Engineer: The target is pyrrolidone-carboxylate peptidase from Planctomycetia.

Target sequence: MPSVLLTAFEPYDQWEQNSSWLALVELTRWLEDSSHITTRRYPVCLPTVRKRLAEDLRGNYDLVLHLGQAPGSTHIRLEAVGLNVHANGQPLIADAPAAYRSTLDLESWRQSLVDTGIPAEVSQHAGTYLCNATLFLSQHILAEQKLSSQVAFIHLPLTPAQAAAQPTMMASMSTPLVAAAIATILETHRSVAT

Starting minibinder: SDEERIEFLRKLMDELEELRKAVSGNPRAQRDYKKIRRLYRRFIESGGSNESAEVFFLVFFKLYLKRHLGMSYDDVLARIFR

Modelled complex:
């Protein structure tokens, strides 16, 4: 069984919950054997995430899977690229590459999700400040420390409850369905490794 | 209603029992079948009220059909409601 680090984020801004954490909690209720899985919950705070990644990635997991809420998204997004760009336009890390591309077979994950009726895409832009930063920093730390982990970032819709509380129409996906999507990804990844 | 959901998932499991005979010698297919059966049991034991058991069952049921049988969910529905 490959070792897996699963991460999710704490609530932020107006959100009293984070759909990534809710999905991670629900997923763990359905894992029959979790001995190979480590979970972390990160604050939405770049300096703290930077420090936490430096510590947590030393575990040299086979797979690192970051889960993040993407308000307004209609589907699961599998992020293929981490960009060396801070929200202010400056590099996240001076003297680092401009980008890292995922080494994972994200297209096979997308196909498995679509085959089960779960809308998904492989995305080339993580889009948000912290989600992109988390992916890029993870990729860079792994490269610099010569760790063999593969890393992905998965963007998740809001929950229906979150969307219903908004003054405007927003897309959503139920927590059980998102948790099942993550389980499908893990199963698809295991099937390739074996 | 809960009773209708239980009856529907029972029909899906009955079809899966028949269809899995085509891959009875595949250990991976057998492992995947057992997972689906456990999810089905958890749903039934909840009296049809466990939403996550139902969702996980349907997702892994569809994945099984595609991976091991080259079938769609609609193909199975057609067998049930012919």
């Amino acid at each position: 069984m490959p070792s897996v680090l699963l991460t999710a984020f704490e609530p932020y801004d107006q959100w009293e919950q984070n759909s990534s954490w809710l999905a991670l909690v629900e997923l763990t209720r359905w894992l029959e054997d979790s001995s190979h899985i480590t979970t972390r919950r990160y604050p939405v705070c770049l300096p703290t995430v930077r420090k936490r990644l430096a510590e947590d990635l030393r575990g040299n997991y086979d797979l690192v899977l970051h889960l993040g809420q993407a308000p307004g998204s209609t589907h699961i997004r599998l992020e293929a690229v981490g960009l060396n760009v801070h929200a202010n336009g400056q590099p996240l890390i001076a003297d680092a590459p401009a980008a890292y591309r995922s080494t994972l077979d994200l297209e096979s994950w997308r196909q498995s999700l679509v085959d089960t009726g779960i809308p998904a895409e492989v995305s080339q832009h993580a889009g948000t400040y912290l989600c992109n930063a988390t992916l890029f920093l993870s990729q860079h730390i792994l490269a610099e420390q010569k760790l063999s982990s593969q890393v992905a970032f998965i963007h998740l819709p809001l929950t229906p409850a979150q969307a219903a509380a908004q003054p405007t129409m927003m897309a959503s996906m139920s927590t059980p369905l998102v948790a099942a999507a993550i389980a499908t990804i893990l199963e698809t990844h295991r099937s390739v490794a074996t | 209603s809960d009773e209708e959901r239980i009856e529907f998932l029972r029909k899906l499991m009955d079809e899966l029992e028949e269809l899995r005979k085509a891959v009875s010698g595949n250990p991976r297919a057998q492992r995947d079948y057992k997972k689906i059966r456990r999810l089905y049991r958890r749903f039934i034991e909840s009296g049809g009220s466990n939403e996550s058991a139902e969702v996980f069952f349907l997702v892994f049921f569809k994945l099984y059909l595609k991976r091991h049988l080259g079938m769609s969910y609609d193909d199975v529905l057609a067998r049930i409601f012919r």

Analyst: All structures here, and all gains or losses in binding, are computed rather than measured.

Engineer: Is mutating the binder's phenylalanine 60 to glutamine worthwhile?

Analyst: No, predicted binding declines sharply. Phe60, in helix 3, rests against the target's Ala183 and Glu187, whereas glutamine only grazes that patch. A smaller, polar side chain probably covers the surface less well. The starting design remains the baseline.

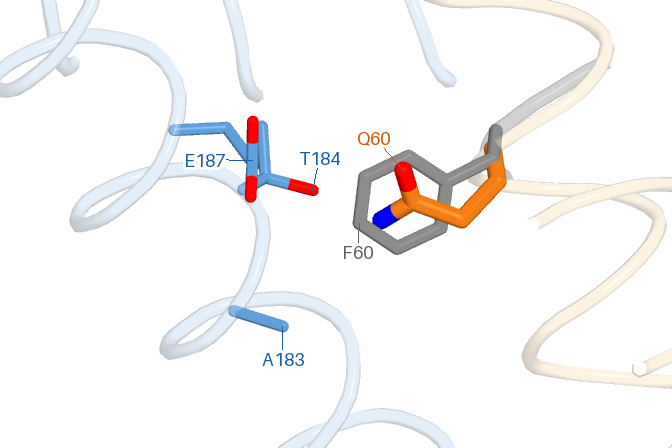
Phenylalanine 60 to glutamine near target Ala183, Thr184 and Glu187, with the old side chain gray, the new one orange and target residues blue. Only one of the repeated predictions is pictured each time, with dashes for its possible hydrogen bonds; the text goes by what most predictions agree on, which may be fewer bonds.

Engineer: Would binding suffer with aspartate 32 to serine and glutamate 51 to tyrosine?

Analyst: No, it is predicted to hold steady. In helix 2, serine removes a negative charge near the target's Glu187 but makes no lasting contact. In helix 3, tyrosine leans on the target's Pro176, as glutamate did. Neither mutation is kept.

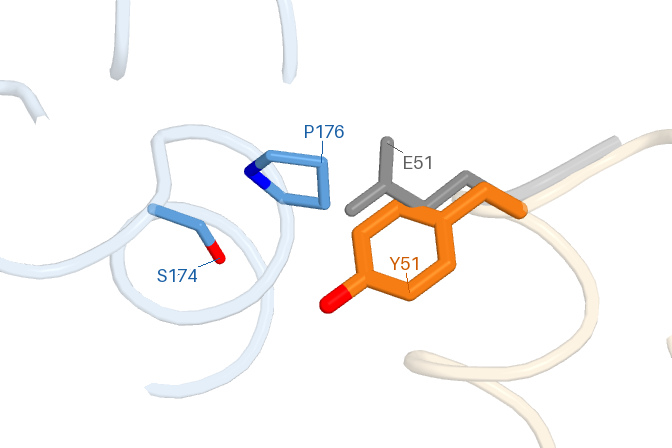
Glutamate 51 to tyrosine beside target Ser174 and Pro176.

Engineer: What's the verdict on arginine 28 to asparagine with leucine 63 to glutamate?

Analyst: Unfavorable: much weaker predicted binding, so both are dropped. Arg28 in helix 2 only brushed the target's Thr194, while Leu63 in helix 3 lay against its Thr116. The variant has no reliable placement. Trading a hydrophobic contact for an acid near the target's Glu187 could be costly, but the pair doesn't isolate that.

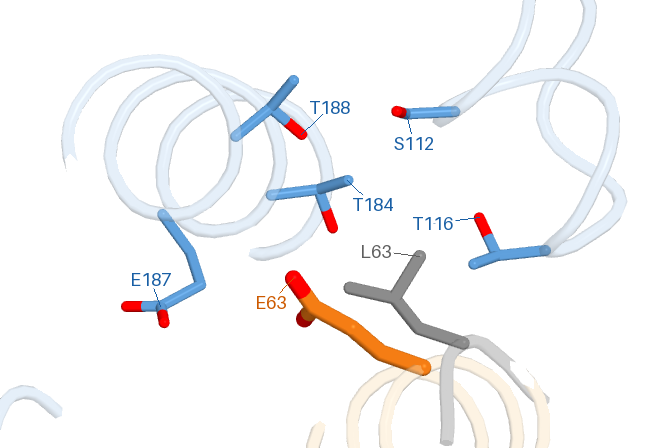
Leucine 63 to glutamate near target Thr116, Thr184 and Glu187.

Engineer: Would phenylalanine 56 to leucine be worth keeping?

Analyst: No, computed binding falls steeply. From helix 3, Phe56 spans the target's Trp30, Ala179 and Ala180. Leucine no longer reaches Ala179, and the binder's Leu39 and Glu51 lose their contacts too. Hydrophobicity alone seems insufficient without the ring's breadth.

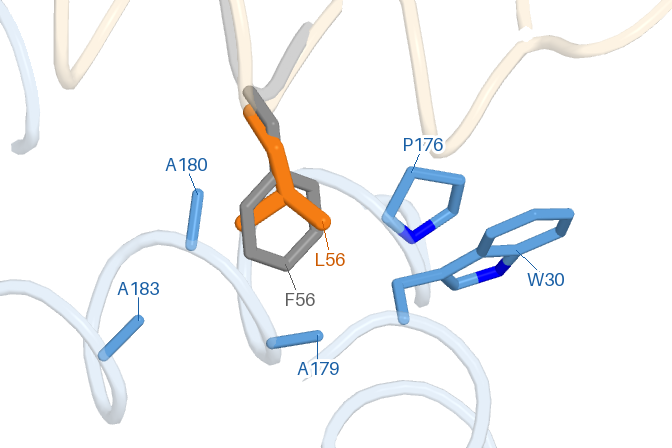
Phenylalanine 56 to leucine among target Trp30, Ala179 and Ala180.

Engineer: Would leucine 39 to phenylalanine plus leucine 63 to tyrosine hurt binding?

Analyst: No, predicted binding actually improves, and this becomes the baseline. Phe39 in helix 2 keeps leucine's contact with the target's Trp30, now ring against ring. Tyr63 lies against the target's Thr184 and Glu187, where leucine met Thr116. The binder's Arg28 also gains a hydrogen bond to the backbone of target Ser191. The larger rings may fill the interface better, though neither can take sole credit.

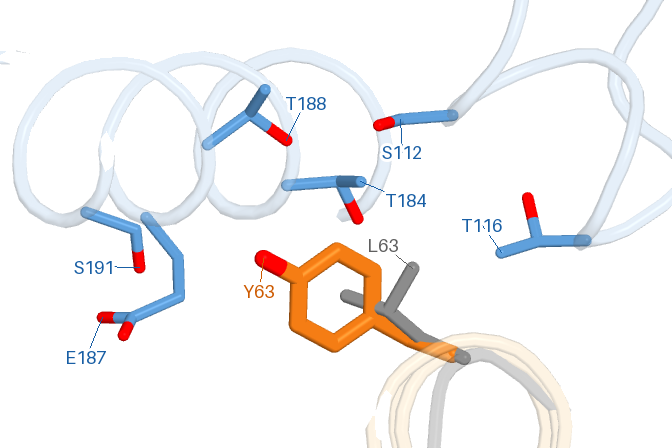
Leucine 63 to tyrosine near target Thr116, Thr184 and Glu187.

Engineer: What's the verdict on arginine 42 to glutamate?

Analyst: Indifferent: no real change is predicted, and the baseline stays. This helix 2 position loses a hydrogen bond to the backbone of target Arg29 but still touches Trp30. The binder's Arg38 and Ser52 gain hydrogen bonds to that tryptophan, perhaps compensating.

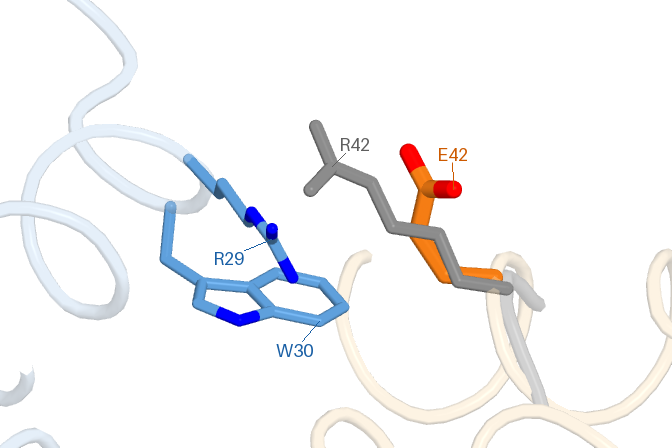
Arginine 42 to glutamate beside target Arg29 and Trp30.

Engineer: Is it worth adopting phenylalanine 56 to arginine with valine 59 to glutamate?

Analyst: No, predicted binding drops heavily, and the binder has no dependable position on the target. Phe56 covered the patch by the target's Trp30, and Val59, a turn along helix 3, met its Thr116, Ile118 and Ala180. Burying charges on this largely nonpolar surface probably costs too much lost hydration, though their separate effects are unknown.

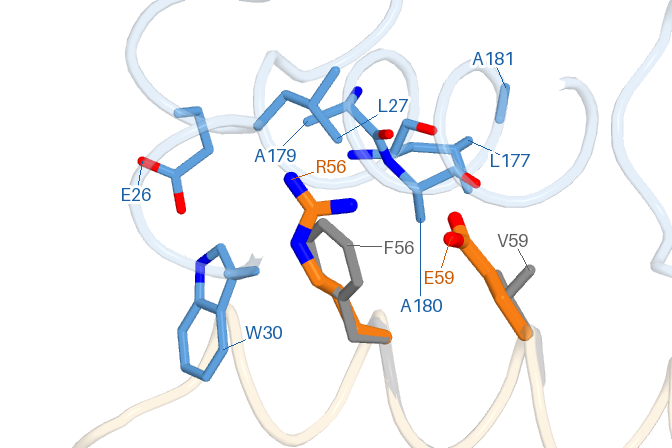
Phenylalanine 56 to arginine and valine 59 to glutamate, overlaid on the baseline pose near target Trp30, Leu177 and Ala180.

Engineer: Would binding suffer from serine 1 to glycine?

Analyst: No, it is expected to stay level. Neither residue makes a lasting target contact from the binder's amino-terminal tip, so the baseline is unchanged.

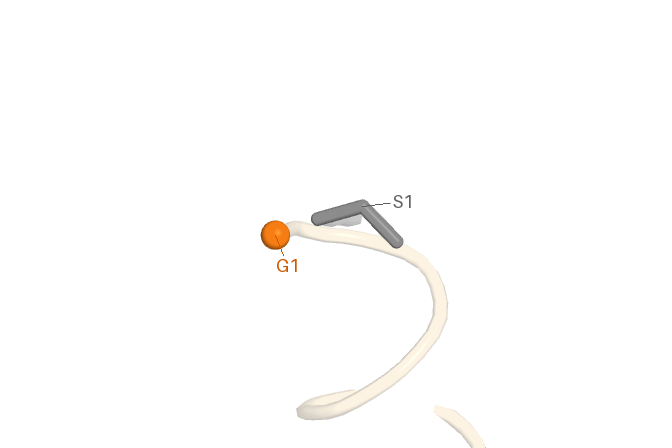
Serine 1 to glycine, with no target residue near enough to draw.

Engineer: What's the verdict on arginine 38 to glutamate with tyrosine 63 to phenylalanine?

Analyst: Indifferent: predicted binding is similar, and neither is kept. Position 38 in helix 2 gives up its salt bridge to the target's Glu32, while the binder's Arg67 gains one to Glu187. Phe63 meets the target's Thr184 and Glu187 just as tyrosine does, suggesting the ring matters more than the hydroxyl.

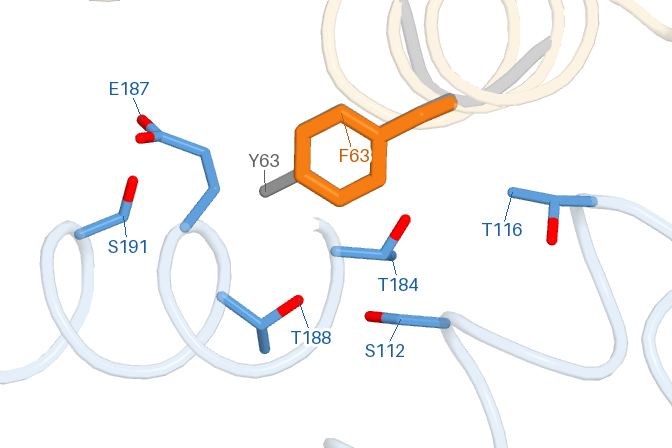
Tyrosine 63 to phenylalanine beside target Thr184 and Glu187.

Engineer: Would arginine 31 to glutamine with lysine 62 to serine be worth keeping?

Analyst: No, modelled binding declines greatly. In helix 2, Arg31 forms a salt bridge with the target's Glu187 while lying against the like-charged Arg190. Glutamine loses the bridge and hydrogen-bonds to Arg190. In helix 3, Ser62 still touches the target's Thr116, as lysine did. The binder's Arg28 also loses its bond to Ser191. This design can't tell us which mutation does the damage.

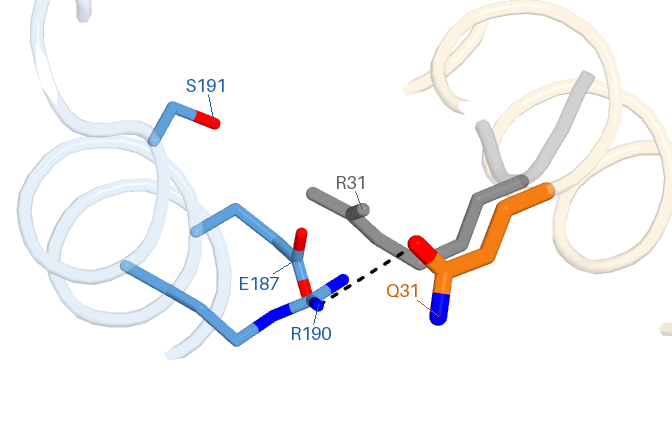
Arginine 31 to glutamine near target Glu187, Arg190 and Ser191.

Engineer: Would aspartate 32 to phenylalanine with phenylalanine 56 to leucine weaken binding?

Analyst: Yes, predicted binding suffers badly, so the baseline stands. Phe32 touches the target's Glu187 without aspartate's charge, but Leu56 again misses Ala179, and the binder's Asn50 and Ala53 come away from Trp30. Leu56 was already costly alone, so it may account for the loss.

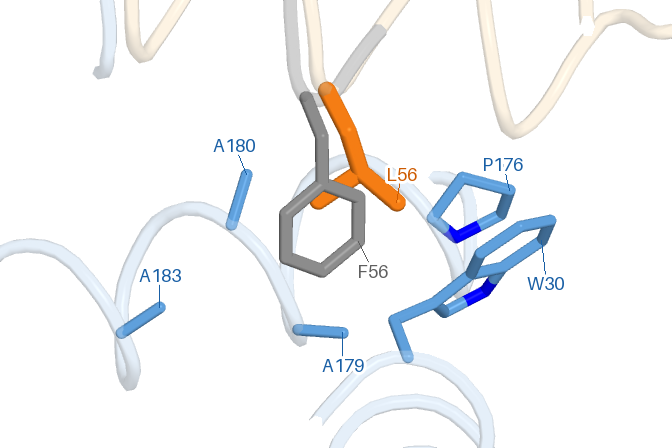
Phenylalanine 56 to leucine near target Trp30, Ala179 and Ala180.

Engineer: What's the verdict on arginine 28 to tryptophan?

Analyst: Indifferent: computed binding hardly moves, and arginine stays. Its hydrogen bonds to the target's Ser191 backbone and Thr194 give way to a ring lying against Arg190 and Thr194. This spot by the end of the target chain seems to accept either chemistry.

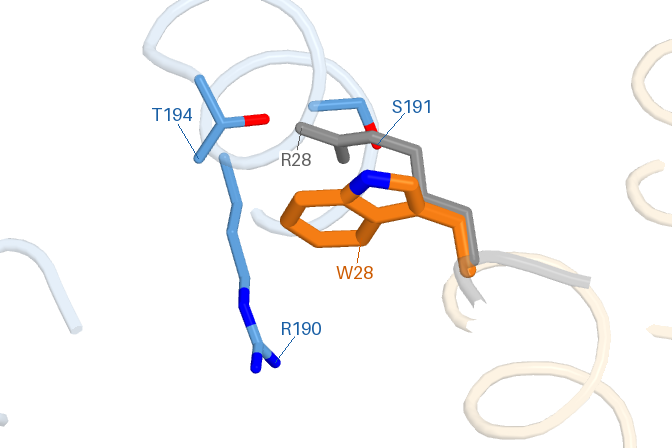
Arginine 28 to tryptophan beside target Arg190, Ser191 and Thr194.

Engineer: Would lysine 62 to leucine be worth adopting?

Analyst: No, a large decline is predicted. Leucine still meets the target's Thr116, and the binder's distant Arg38 loses its salt bridge to Glu32, but those contacts don't explain the size of the drop. Lysine's positive charge may suit the nearby target Asp115, which would also fit the design carrying Ser62.

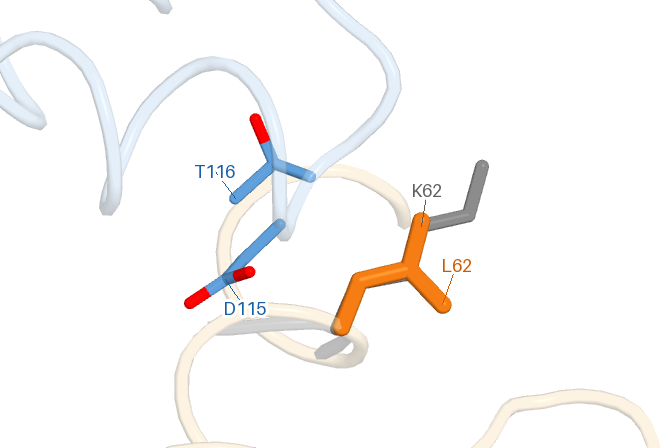
Lysine 62 to leucine beside target Asp115 and Thr116.

Engineer: Would binding suffer with arginine 31 to tyrosine and asparagine 50 to serine?

Analyst: No, it is predicted to hold, and the baseline stays. Tyr31 lies against the target's Arg190, shedding both the repulsion there and the salt bridge to Glu187. Ser50, in the loop before helix 3, only skims the target's Trp30, which asparagine rested against. The bridge looks dispensable, casting more suspicion on Ser62 in the earlier pair.

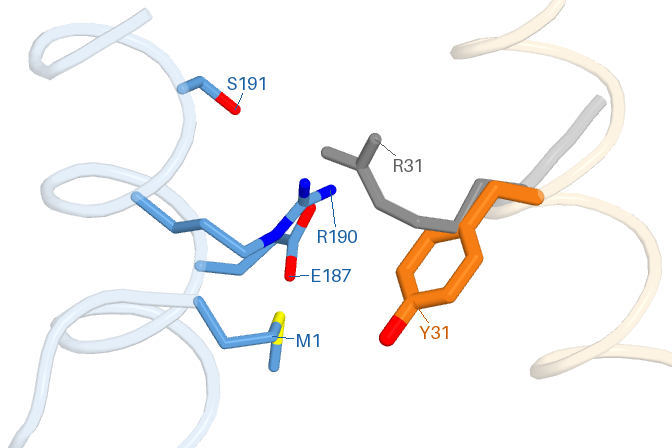
Arginine 31 to tyrosine near target Glu187, Arg190 and Ser191.

Engineer: What's the verdict on valine 59 to isoleucine?

Analyst: Indifferent: predicted binding is much the same, so valine stays. Isoleucine keeps the contacts with the target's Thr116, Ile118 and Ala180 and also reaches Leu177. There seems to be room for the extra carbon but little reward.

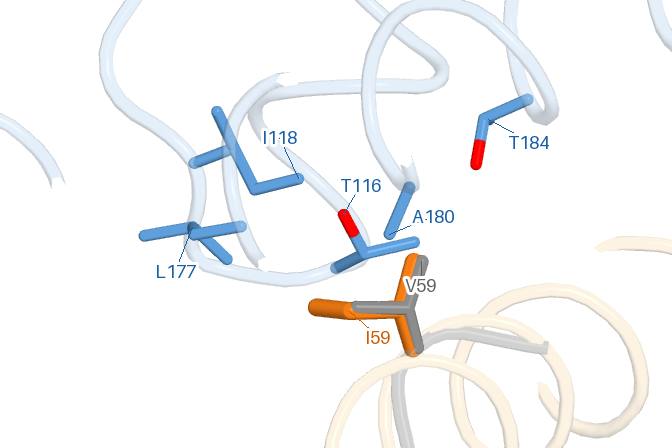
Valine 59 to isoleucine among target Thr116, Ile118, Leu177 and Ala180.

Engineer: Would aspartate 32 to threonine be worth keeping?

Analyst: Yes, predicted binding improves, making this the new baseline. Aspartate held a negative charge against the target's Glu187, whereas threonine hydrogen-bonds to it. The binder's Lys35 also settles against Glu187, while Arg31 loses its bridge. Replacing repulsion with a bond probably explains the gain. Removing the charge may not be enough, since the design with Ser32 made no such bond and gained nothing.

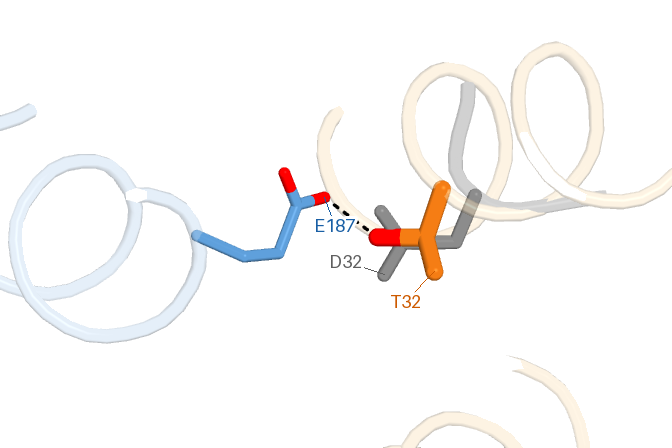
Aspartate 32 to threonine beside target Glu187.

Engineer: Would valine 55 to isoleucine harm binding?

Analyst: No, it is expected to hold steady. Both side chains reach from helix 3 to the target's Pro176 and Leu177. Valine apparently covers that nonpolar patch well enough, and it stays.

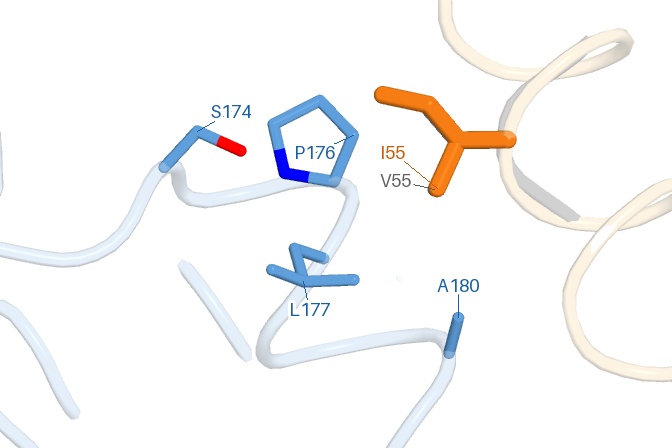
Valine 55 to isoleucine beside target Pro176 and Leu177.

Engineer: What's the verdict on arginine 28 to asparagine with serine 49 to lysine?

Analyst: Indifferent: no real change is predicted, and neither is kept. Asn28 preserves the hydrogen bond to the target's Ser191 backbone but no longer touches Thr194. Loop position 49 has no stable target contact either way. Tolerance of Asn28 here points to Glu63 as the likelier cause of the earlier loss.

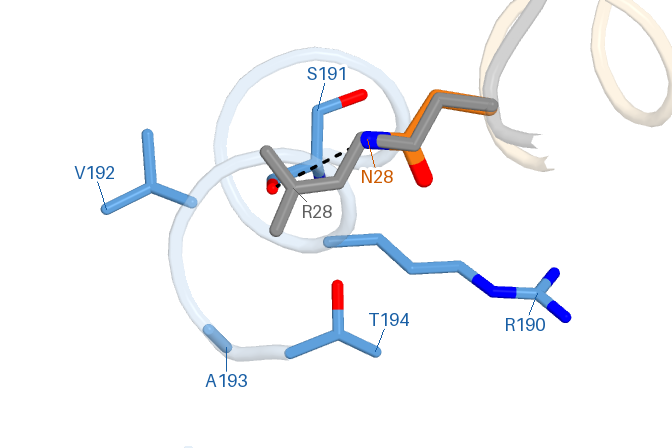
Arginine 28 to asparagine near target Arg190, Ser191 and Thr194.

Engineer: Which design is best overall?

Analyst: The one combining leucine 39 to phenylalanine, leucine 63 to tyrosine and aspartate 32 to threonine. Its predicted binding is far better than the starting design's, with a confidently modelled interface.

Final sequence: SDEERIEFLRKLMDELEELRKAVSGNPRAQRTYKKIRRFYRRFIESGGSNESAEVFFLVFFKYYLKRHLGMSYDDVLARIFR

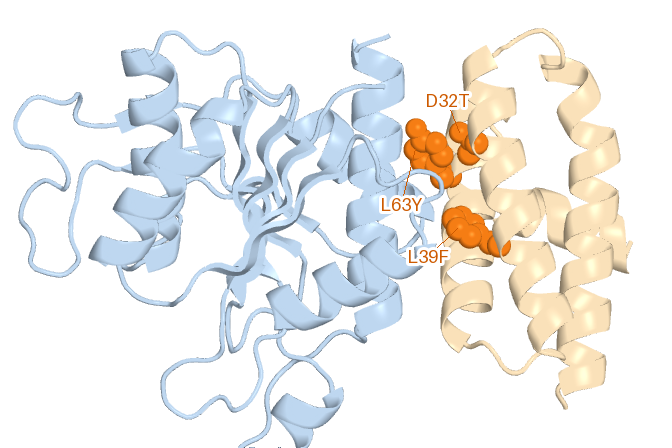
The final complex, with the target pale blue, the binder pale orange and side chains that differ from the start as orange spheres.

Engineer: So what does this target want from a binder?

Analyst: The predictions favor a hydrophobic face on helix 3, supported by helix 2. They favor phenylalanine at 56 against the target's Trp30, Ala179 and Ala180, and at 60 against Ala183, Thr184 and Glu187. Valine or isoleucine serves at 55 and 59. Aromatic rings at 39, beside target Trp30, and at 63, beside Thr184 and Glu187, are favored as a pair.

Among the binder's polar positions, the predictions favor threonine at 32 as a neutral hydrogen-bond partner for target Glu187, and lysine at 62 by target Thr116. Positions 28, 38 and 42 appear more forgiving. The predictions argue against shrinking Phe56 or Phe60, replacing Lys62, putting charges into the hydrophobic face, or setting an acid beside the target's Glu187.